Shaping a nanobody against a DUF2185 domain-containing protein

A surface that mixes carboxylates with exposed hydrocarbon poses a chemical problem: a binder must cover the greasy parts without stranding charged groups away from water. This site, on a DUF2185 domain-containing protein from Bacteroidota, presented such a mixture to a nanobody (VHH). All structures and binding changes here were computed from modelled interfaces, not measured.

Target sequence: MNKKNFQEPLDTAVITTKYIVFGNSPILYVFHDEDGVWQFHGPEENINEDDAAIIRLDEMIKIDDSILSVSDLPVGWQAMRKDIYSDWRIVSPY

Starting nanobody: QVQLQESGGGLVQPGGSLRLSCAASGTISSMLNAGWYRQAPGKERELVASIRFLSRTRYAESVEGRFTISRDNVKNTLYLQMNSLKPEDTAMYYCRDLPGDSWGQGTQVTVSS

In silico complex, binder last:
Amino acid sequence: MNKKNFQEPLDTAVITTKYIVFGNSPILYVFHDEDGVWQFHGPEENINEDDAAIIRLDEMIKIDDSILSVSDLPVGWQAMRKDIYSDWRIVSPY
Amino acid sequence: QVQLQESGGGLVQPGGSLRLSCAASGTISSMLNAGWYRQAPGKERELVASIRFLSRTRYAESVEGRFTISRDNVKNTLYLQMNSLKPEDTAMYYCRDLPGDSWGQGTQVTVSS
């Protein structure tokens, strides 16, 4: 069984939130946007631009390496889970 | 549970304009990854416009330069400004809010002389 990896270089910029980077919020949503950008979000609602954090992909993986299991999401797709102990549910843009 | 309600559709002449609205109710949504889709009879639903976190917008080639997506986070409302409408824009228009994976009921846009 092969381990999944991101196709992007490890120094690729990804978008997340200060709640995840500084606040110990769990990663519950992963988006691979149509412009190729990766986003990682927790359970927080009403996120605004002031909550954004832009970090390296390798730093994101260090926070929670379970995101590797969804590293093959095609552009436009997302994954979500109920909590960090749950399997990812894959969501199509279609 | 998020409920989405589209409005603003109608009958319009070619070259006309419409502004669609999508109001979210129930659980407050951040509209992190929201979009407008459309479906004409007998065709697949297609992405028309999306808005992503940090106001990153994307448009279908067929509407680029004519449609503008926007959102009002205070009102929890997504908009689609449609200008220079063409008969091929005739469709049922739906909003979608991810990560909630919710669809609205749709609003009909008909462009006809």

Residues are numbered sequentially along each chain, not by an antibody scheme. Every change was made in the binder and compared with the incumbent, the best design up to that point.

Design 1. Consider Ser50→Tyr/Leu98→Asn. Ser50 in CDR2 had grazed the target's Glu34, and Leu98 in CDR3 had rested on its Gln78. The pair worsened predicted binding, and the starting design stayed. Asn98 still met Gln78, but Tyr50 found no stable partner, and the binder's Leu54 left target Ala52. Either change could have been responsible.

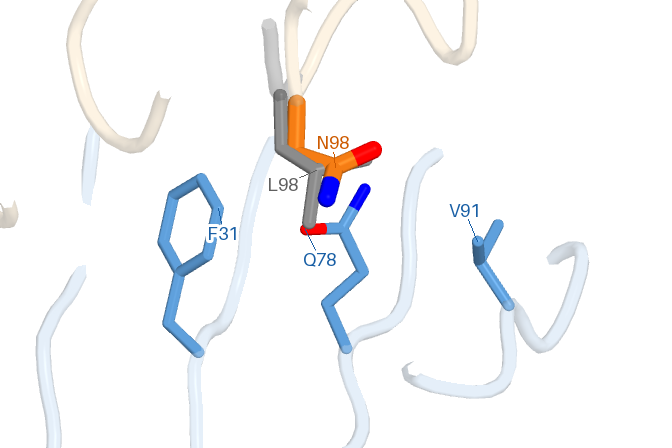
Leu98→Asn near target Phe31, Gln78 and Val91, with the old side chain gray, the new one orange and target residues blue. Throughout, dashed lines are the polar contacts of just the one model drawn; the text follows the consensus of the predictions, so the two can differ.

Design 2. Phe53→Ile/Arg56→Ile altered CDR2. Phe53 had nestled among target Ile15, His41, Ile47, Asn48 and Ala52, while Arg56 lay along Ile15 and Val37 and formed salt bridges with Asp33 and Asp35. Incorporating both isoleucines sharply reduced predicted affinity. No reliable binding pose emerged, plausibly because isoleucine replaces neither a broad ring nor a positive charge.

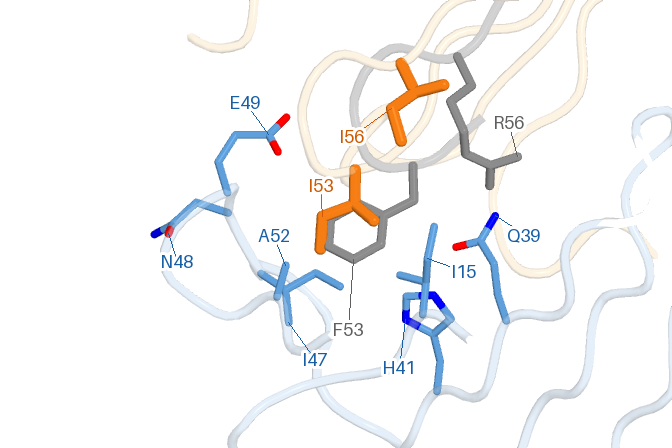
Phe53→Ile/Arg56→Ile, with target residues including Ile15, His41, Ile47 and Ala52.

Design 3. Phe53→Tyr/Leu54→Met changed the same ring and its neighbor, which had touched target Ile15, Glu49 and Ala52. Introducing the pair greatly decreased modelled affinity. The binder could not be placed with confidence. Both changes look conservative, but an added hydroxyl or a longer, more flexible chain may have fitted this patch poorly.

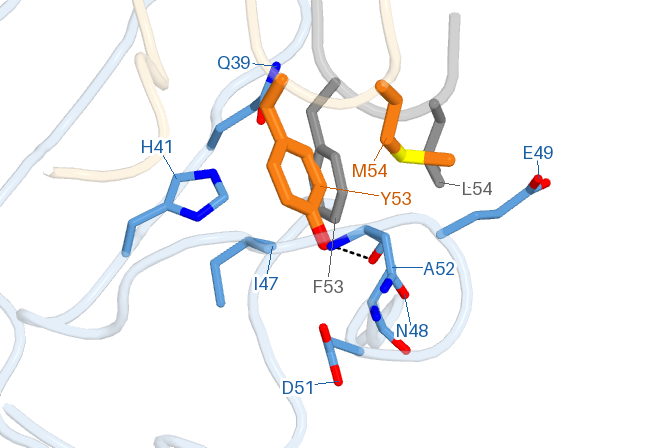
Phe53→Tyr/Leu54→Met near target His41, Ile47, Glu49 and Ala52.

Design 4. Arg52→Pro replaced a CDR2 residue that had made salt bridges with target Asp33 and Glu34. By the prediction, it probably left the binder holding far less tightly. No dependable pose was found. Proline removes the charge and restricts the backbone, so it may have cost both the ion pairs and the loop's shape.

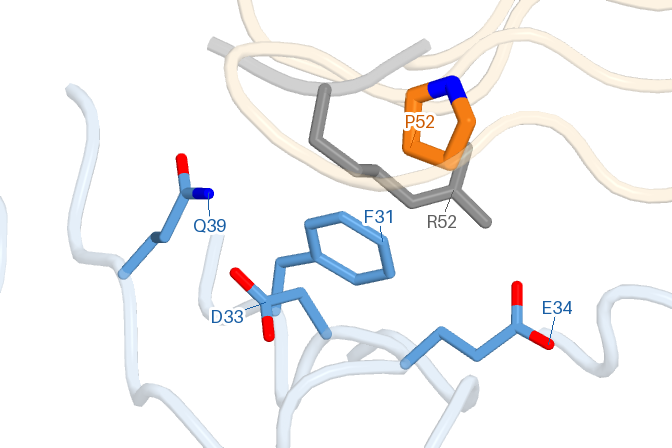
Arg52→Pro beside target Phe31, Asp33, Glu34 and Gln39.

Design 5. Phe53→Asp/Asp101→Asn changed the ring lying on target Ile15 and His41, along with the CDR3 partner of target Arg89. The binder bearing both was predicted to stick far worse than the incumbent. Its placement was uncertain. A carboxylate probably suited the greasy patch near target Glu49 badly, and neutral Asn101 could not make a salt bridge.

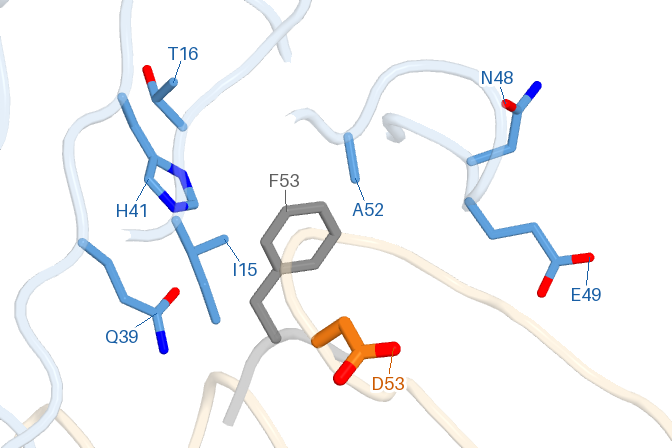
Phe53→Asp among target Ile15, His41, Glu49 and Ala52.

Design 6. Thr27→Lys changed a CDR1 residue that had only brushed target Glu45. With lysine in place, the modelled binder appeared to outbind the incumbent by a wide margin, and it became the new incumbent. Lys27 itself made no lasting contact. Elsewhere, the binder's Ser50 gained a hydrogen bond to target Glu34 and its Leu54 a backbone hydrogen bond to Glu49, while some packing was lost. Long-range attraction to the acidic surface may have helped, but the contacts did not establish a cause.

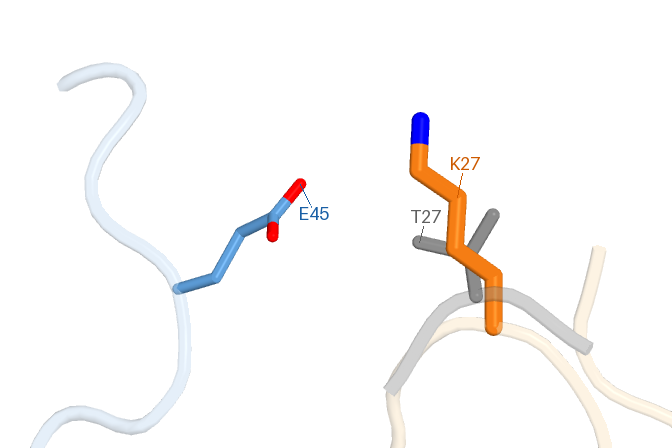
Thr27→Lys near target Glu45.

Design 7. Consider Leu98→Val, made like subsequent designs with Lys27 retained. In the new incumbent, Leu98 lay against target Phe31. The change greatly worsened predicted binding. Val98 touched target Gln78 instead, and the hydrogen bonds from the binder's Ser50 and Leu54 disappeared. The shorter side chain may have altered how the whole nanobody sat.

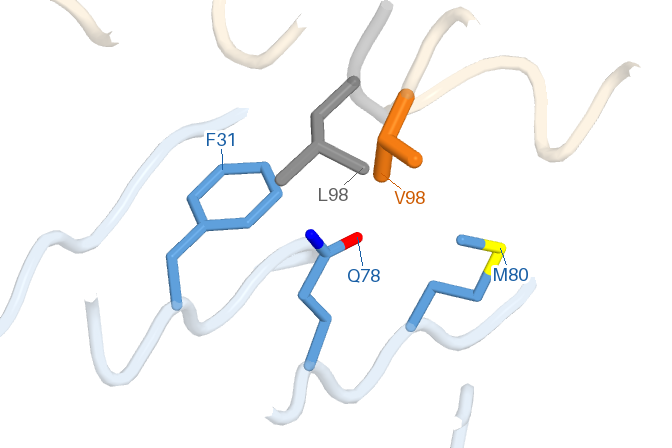
Leu98→Val near target Phe31, Gln78 and Met80.

Design 8. Phe53→Ala trimmed a ring that now touched target Ile15, Gln39, His41, Ile47, Glu49 and Ala52. Incorporating alanine cut predicted affinity steeply. Ala53 reached only Ile15, and the binder's Leu54 and Arg56 also lost packing. This lone change suggested that the ring both filled the patch and steadied its neighbors.

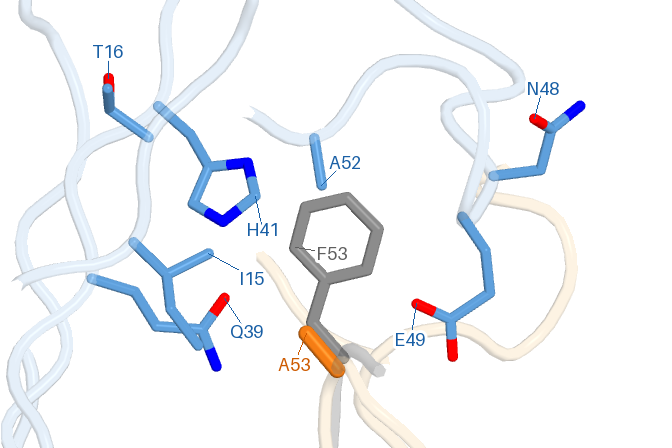
Phe53→Ala among target Ile15, Gln39, His41, Glu49 and Ala52.

Design 9. Asn33→Phe/Arg52→Ser changed a CDR1 residue that had touched target Phe31 and hydrogen-bonded to Gln39, plus the arginine paired with target Asp33 and Glu34. Introducing them greatly decreased computed affinity. Phe33 met target Phe31 and Gln78, and Ser52 hydrogen-bonded to Asp33. These contacts apparently could not repay the lost salt bridges and Gln39 bond.

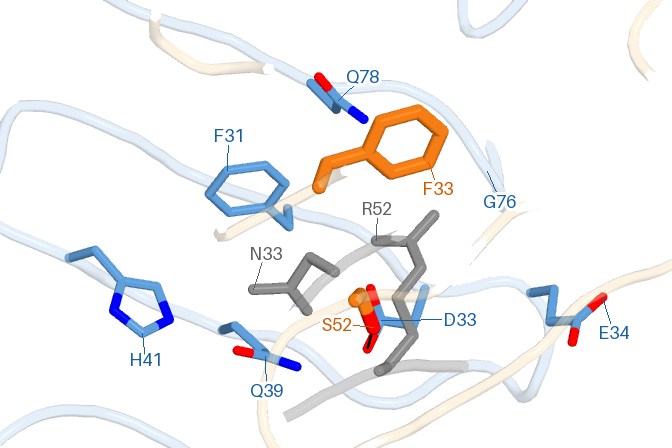
Asn33→Phe/Arg52→Ser near target Phe31, Asp33, Glu34, Gln39 and Gln78.

Design 10. Leu98→Asn, this time alone, replaced the leucine resting on target Phe31. It probably left the binder gripping much less tightly, according to the model. Asn98 hydrogen-bonded to target Gln78, yet the binder's Ser50 and Leu54 lost their hydrogen bonds, as with valine. A local gain seemed to come at the expense of the fit across CDR2.

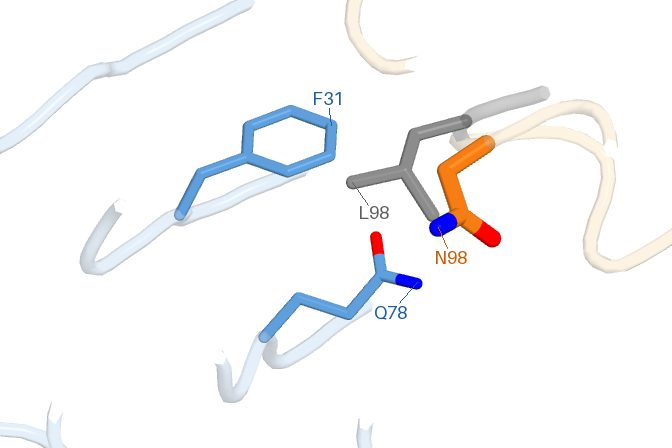
Leu98→Asn beside target Phe31 and Gln78.

Design 11. Ile28→His/Ser30→Met altered CDR1, where Ile28 had leaned on target Glu45 and Ser30 had skimmed Ile47. The binder bearing them was predicted to stick worse than the incumbent. His28 hardly reached Glu45, Met30 found no steady partner, and the binder's Ser50 lost its bond to target Glu34. The larger side chains apparently added little useful contact at this edge.

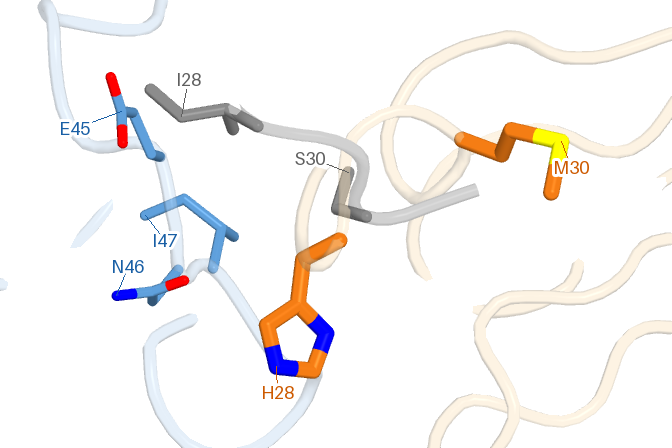
Ile28→His/Ser30→Met near target Glu45, Asn46 and Ile47, with the old binder laid onto the new pose.

Design 12. Asn33→Leu/Arg56→Trp replaced the binder's hydrogen-bond partner for target Gln39 and its salt-bridge partner for Asp33 and Asp35. With these in place, the binder appeared to fall far short of the incumbent in predicted binding. No trustworthy pose resulted. Hydrophobic bulk probably left those polar target groups unsatisfied, though the changes could not be separated.

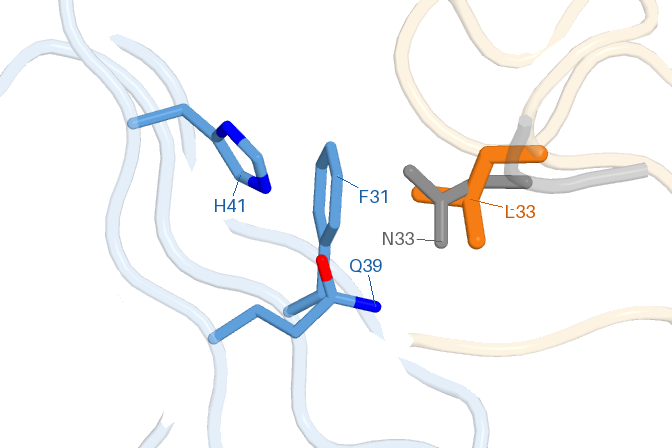
Asn33→Leu near target Phe31, Gln39 and His41, with the variant laid onto the earlier design's pose.

Design 13. Consider Ser50→Asp, at the hydroxyl that bonded to target Glu34. It made predicted binding much worse. Asp50 held no stable contact, and the binder's framework Leu47 also came away from Glu34. Repulsion between the carboxylates was a likely cause.

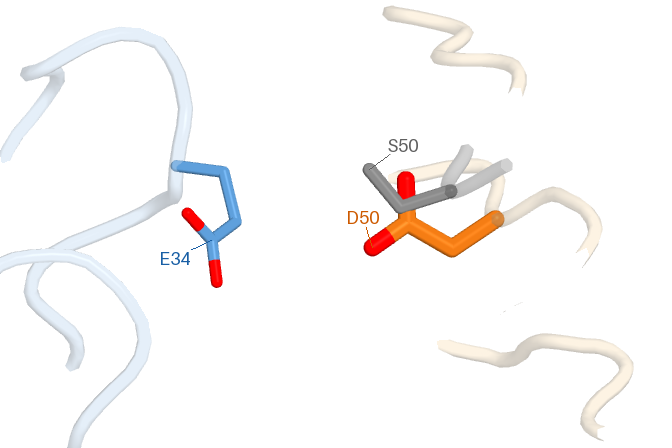
Ser50→Asp beside target Glu34.

Design 14. Ile28→Ala/Ser55→Trp changed a residue lying on target Glu45 and one just touching Glu49. Incorporating both reduced modelled affinity severely. Ala28 made a backbone hydrogen bond to Glu45 and Trp55 lay against Glu49, but the binder's Ser50 and Leu54 lost their hydrogen bonds, and its Leu98 left target Phe31. The new contacts may have required a poorer overall fit.

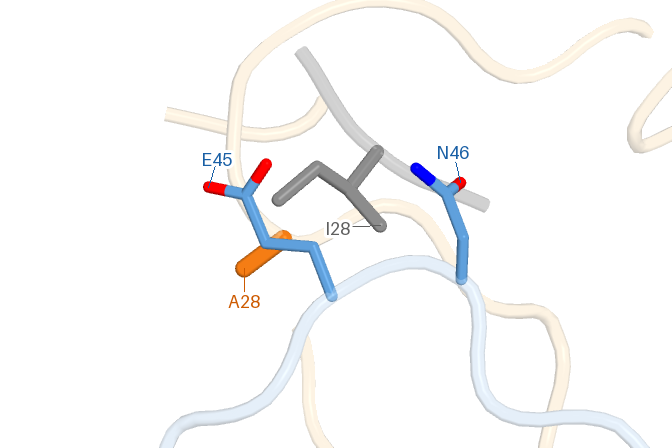
Ile28→Ala near target Glu45 and Asn46.

Design 15. Lys27→Arg/Pro99→Val changed the lysine, which had no fixed partner, and a CDR3 proline lying on target Tyr29 and Phe31. Introducing the pair greatly decreased predicted affinity. Arg27 grazed target Glu45 and Val99 kept both aromatic contacts, but the binder's Asn33 and Leu98 lost Phe31. Keeping a positive charge at 27 was not enough here, and the contacts did not reveal which change was costly.

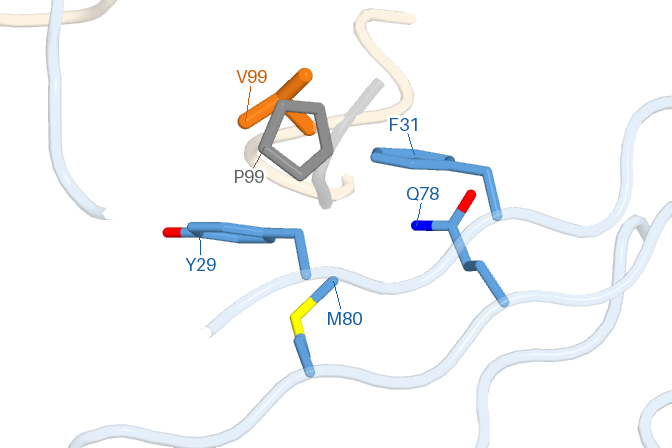
Pro99→Val near target Tyr29, Phe31, Gln78 and Met80.

Design 16. Leu98→Phe/Pro99→Arg changed adjacent CDR3 residues, both of which had touched target Phe31, with the proline also on Tyr29. The model indicated that the pair probably left the binder holding more tightly, and it became the incumbent. Phe98 made a backbone hydrogen bond to target Gln78. Arg99 lay along Tyr29 and hydrogen-bonded to the backbone of target Pro43 and Glu44. Arginine's reach may have tied down that loop, offsetting the lost Phe31 packing, but neither change was tested alone.

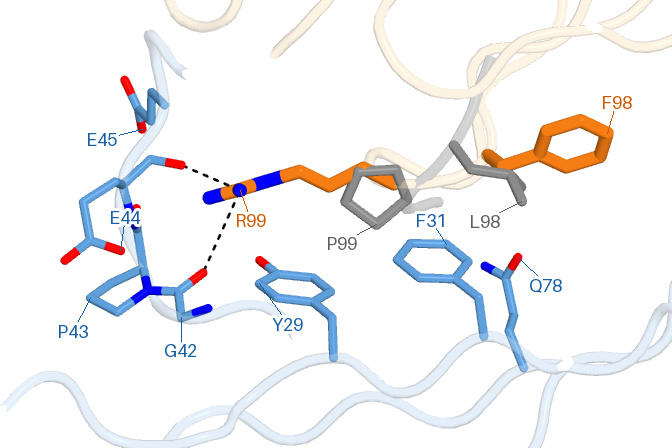
Leu98→Phe/Pro99→Arg near target Tyr29, Phe31, Pro43, Glu44 and Gln78.

Design 17. Arg52→Gln/Asp101→Ile, added to that incumbent, replaced the salt-bridge partners of target Asp33 and Glu34 and of target Arg89. The binder bearing them was predicted to stick far worse. Gln52 hydrogen-bonded to Asp33, and Ile101 settled against target Met80 and Val91. Neutral contacts again seemed a poor exchange for ion pairs.

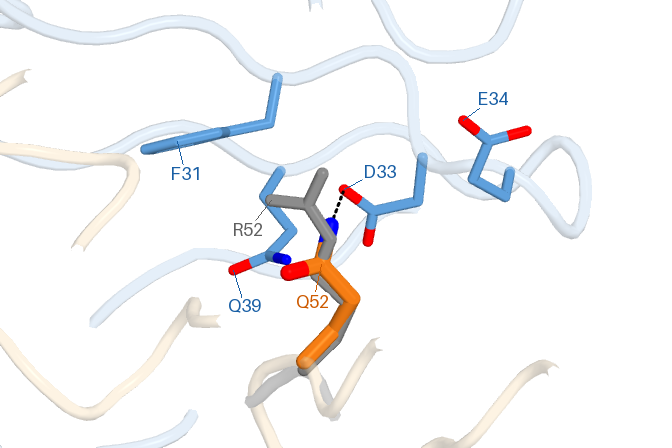
Arg52→Gln beside target Phe31, Asp33, Glu34 and Gln39.

Design 16 was the best overall, carrying Thr27→Lys/Leu98→Phe/Pro99→Arg. Its interface was modelled with confidence, and its predicted binding far exceeded that of the starting nanobody.

Final nanobody: QVQLQESGGGLVQPGGSLRLSCAASGKISSMLNAGWYRQAPGKERELVASIRFLSRTRYAESVEGRFTISRDNVKNTLYLQMNSLKPEDTAMYYCRDFRGDSWGQGTQVTVSS

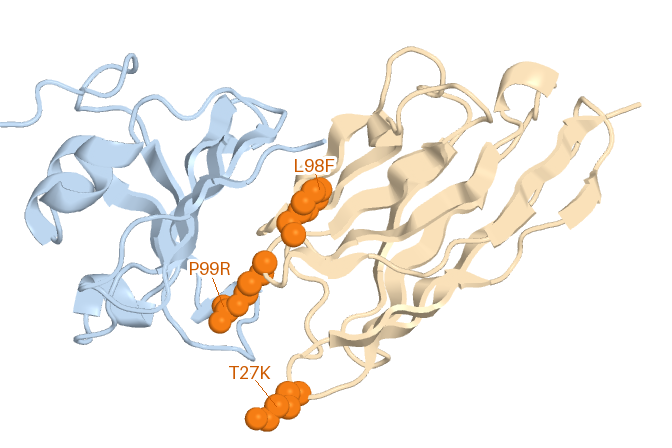
The whole final complex, with the target pale blue, the binder pale orange and side chains that differ from the start as orange spheres.

The predictions favored an aromatic anchor flanked by complementary charges. In the binder's CDR2, that meant Phe53 on target Ile15, His41, Ile47 and Ala52, with Leu54 alongside. It also meant arginines at 52 and 56 facing the target's Asp33, Glu34 and Asp35, and a small, neutral serine at 50 bonding to Glu34. In CDR1, they favored lysine at 27, for uncertain reasons, and retained Asn33 for target Gln39. In CDR3, they favored Phe98 together with Arg99, and retained Asp101 opposite target Arg89. Support for binder positions 33, 54, 56 and 101 came only from paired changes.

The predictions disfavored shrinking the ring at 53, putting valine or asparagine at 98, placing an acid beside target Glu34, and trading salt bridges for neutral packing. A new contact at the changed residue was seldom enough when hydrogen bonds elsewhere were lost.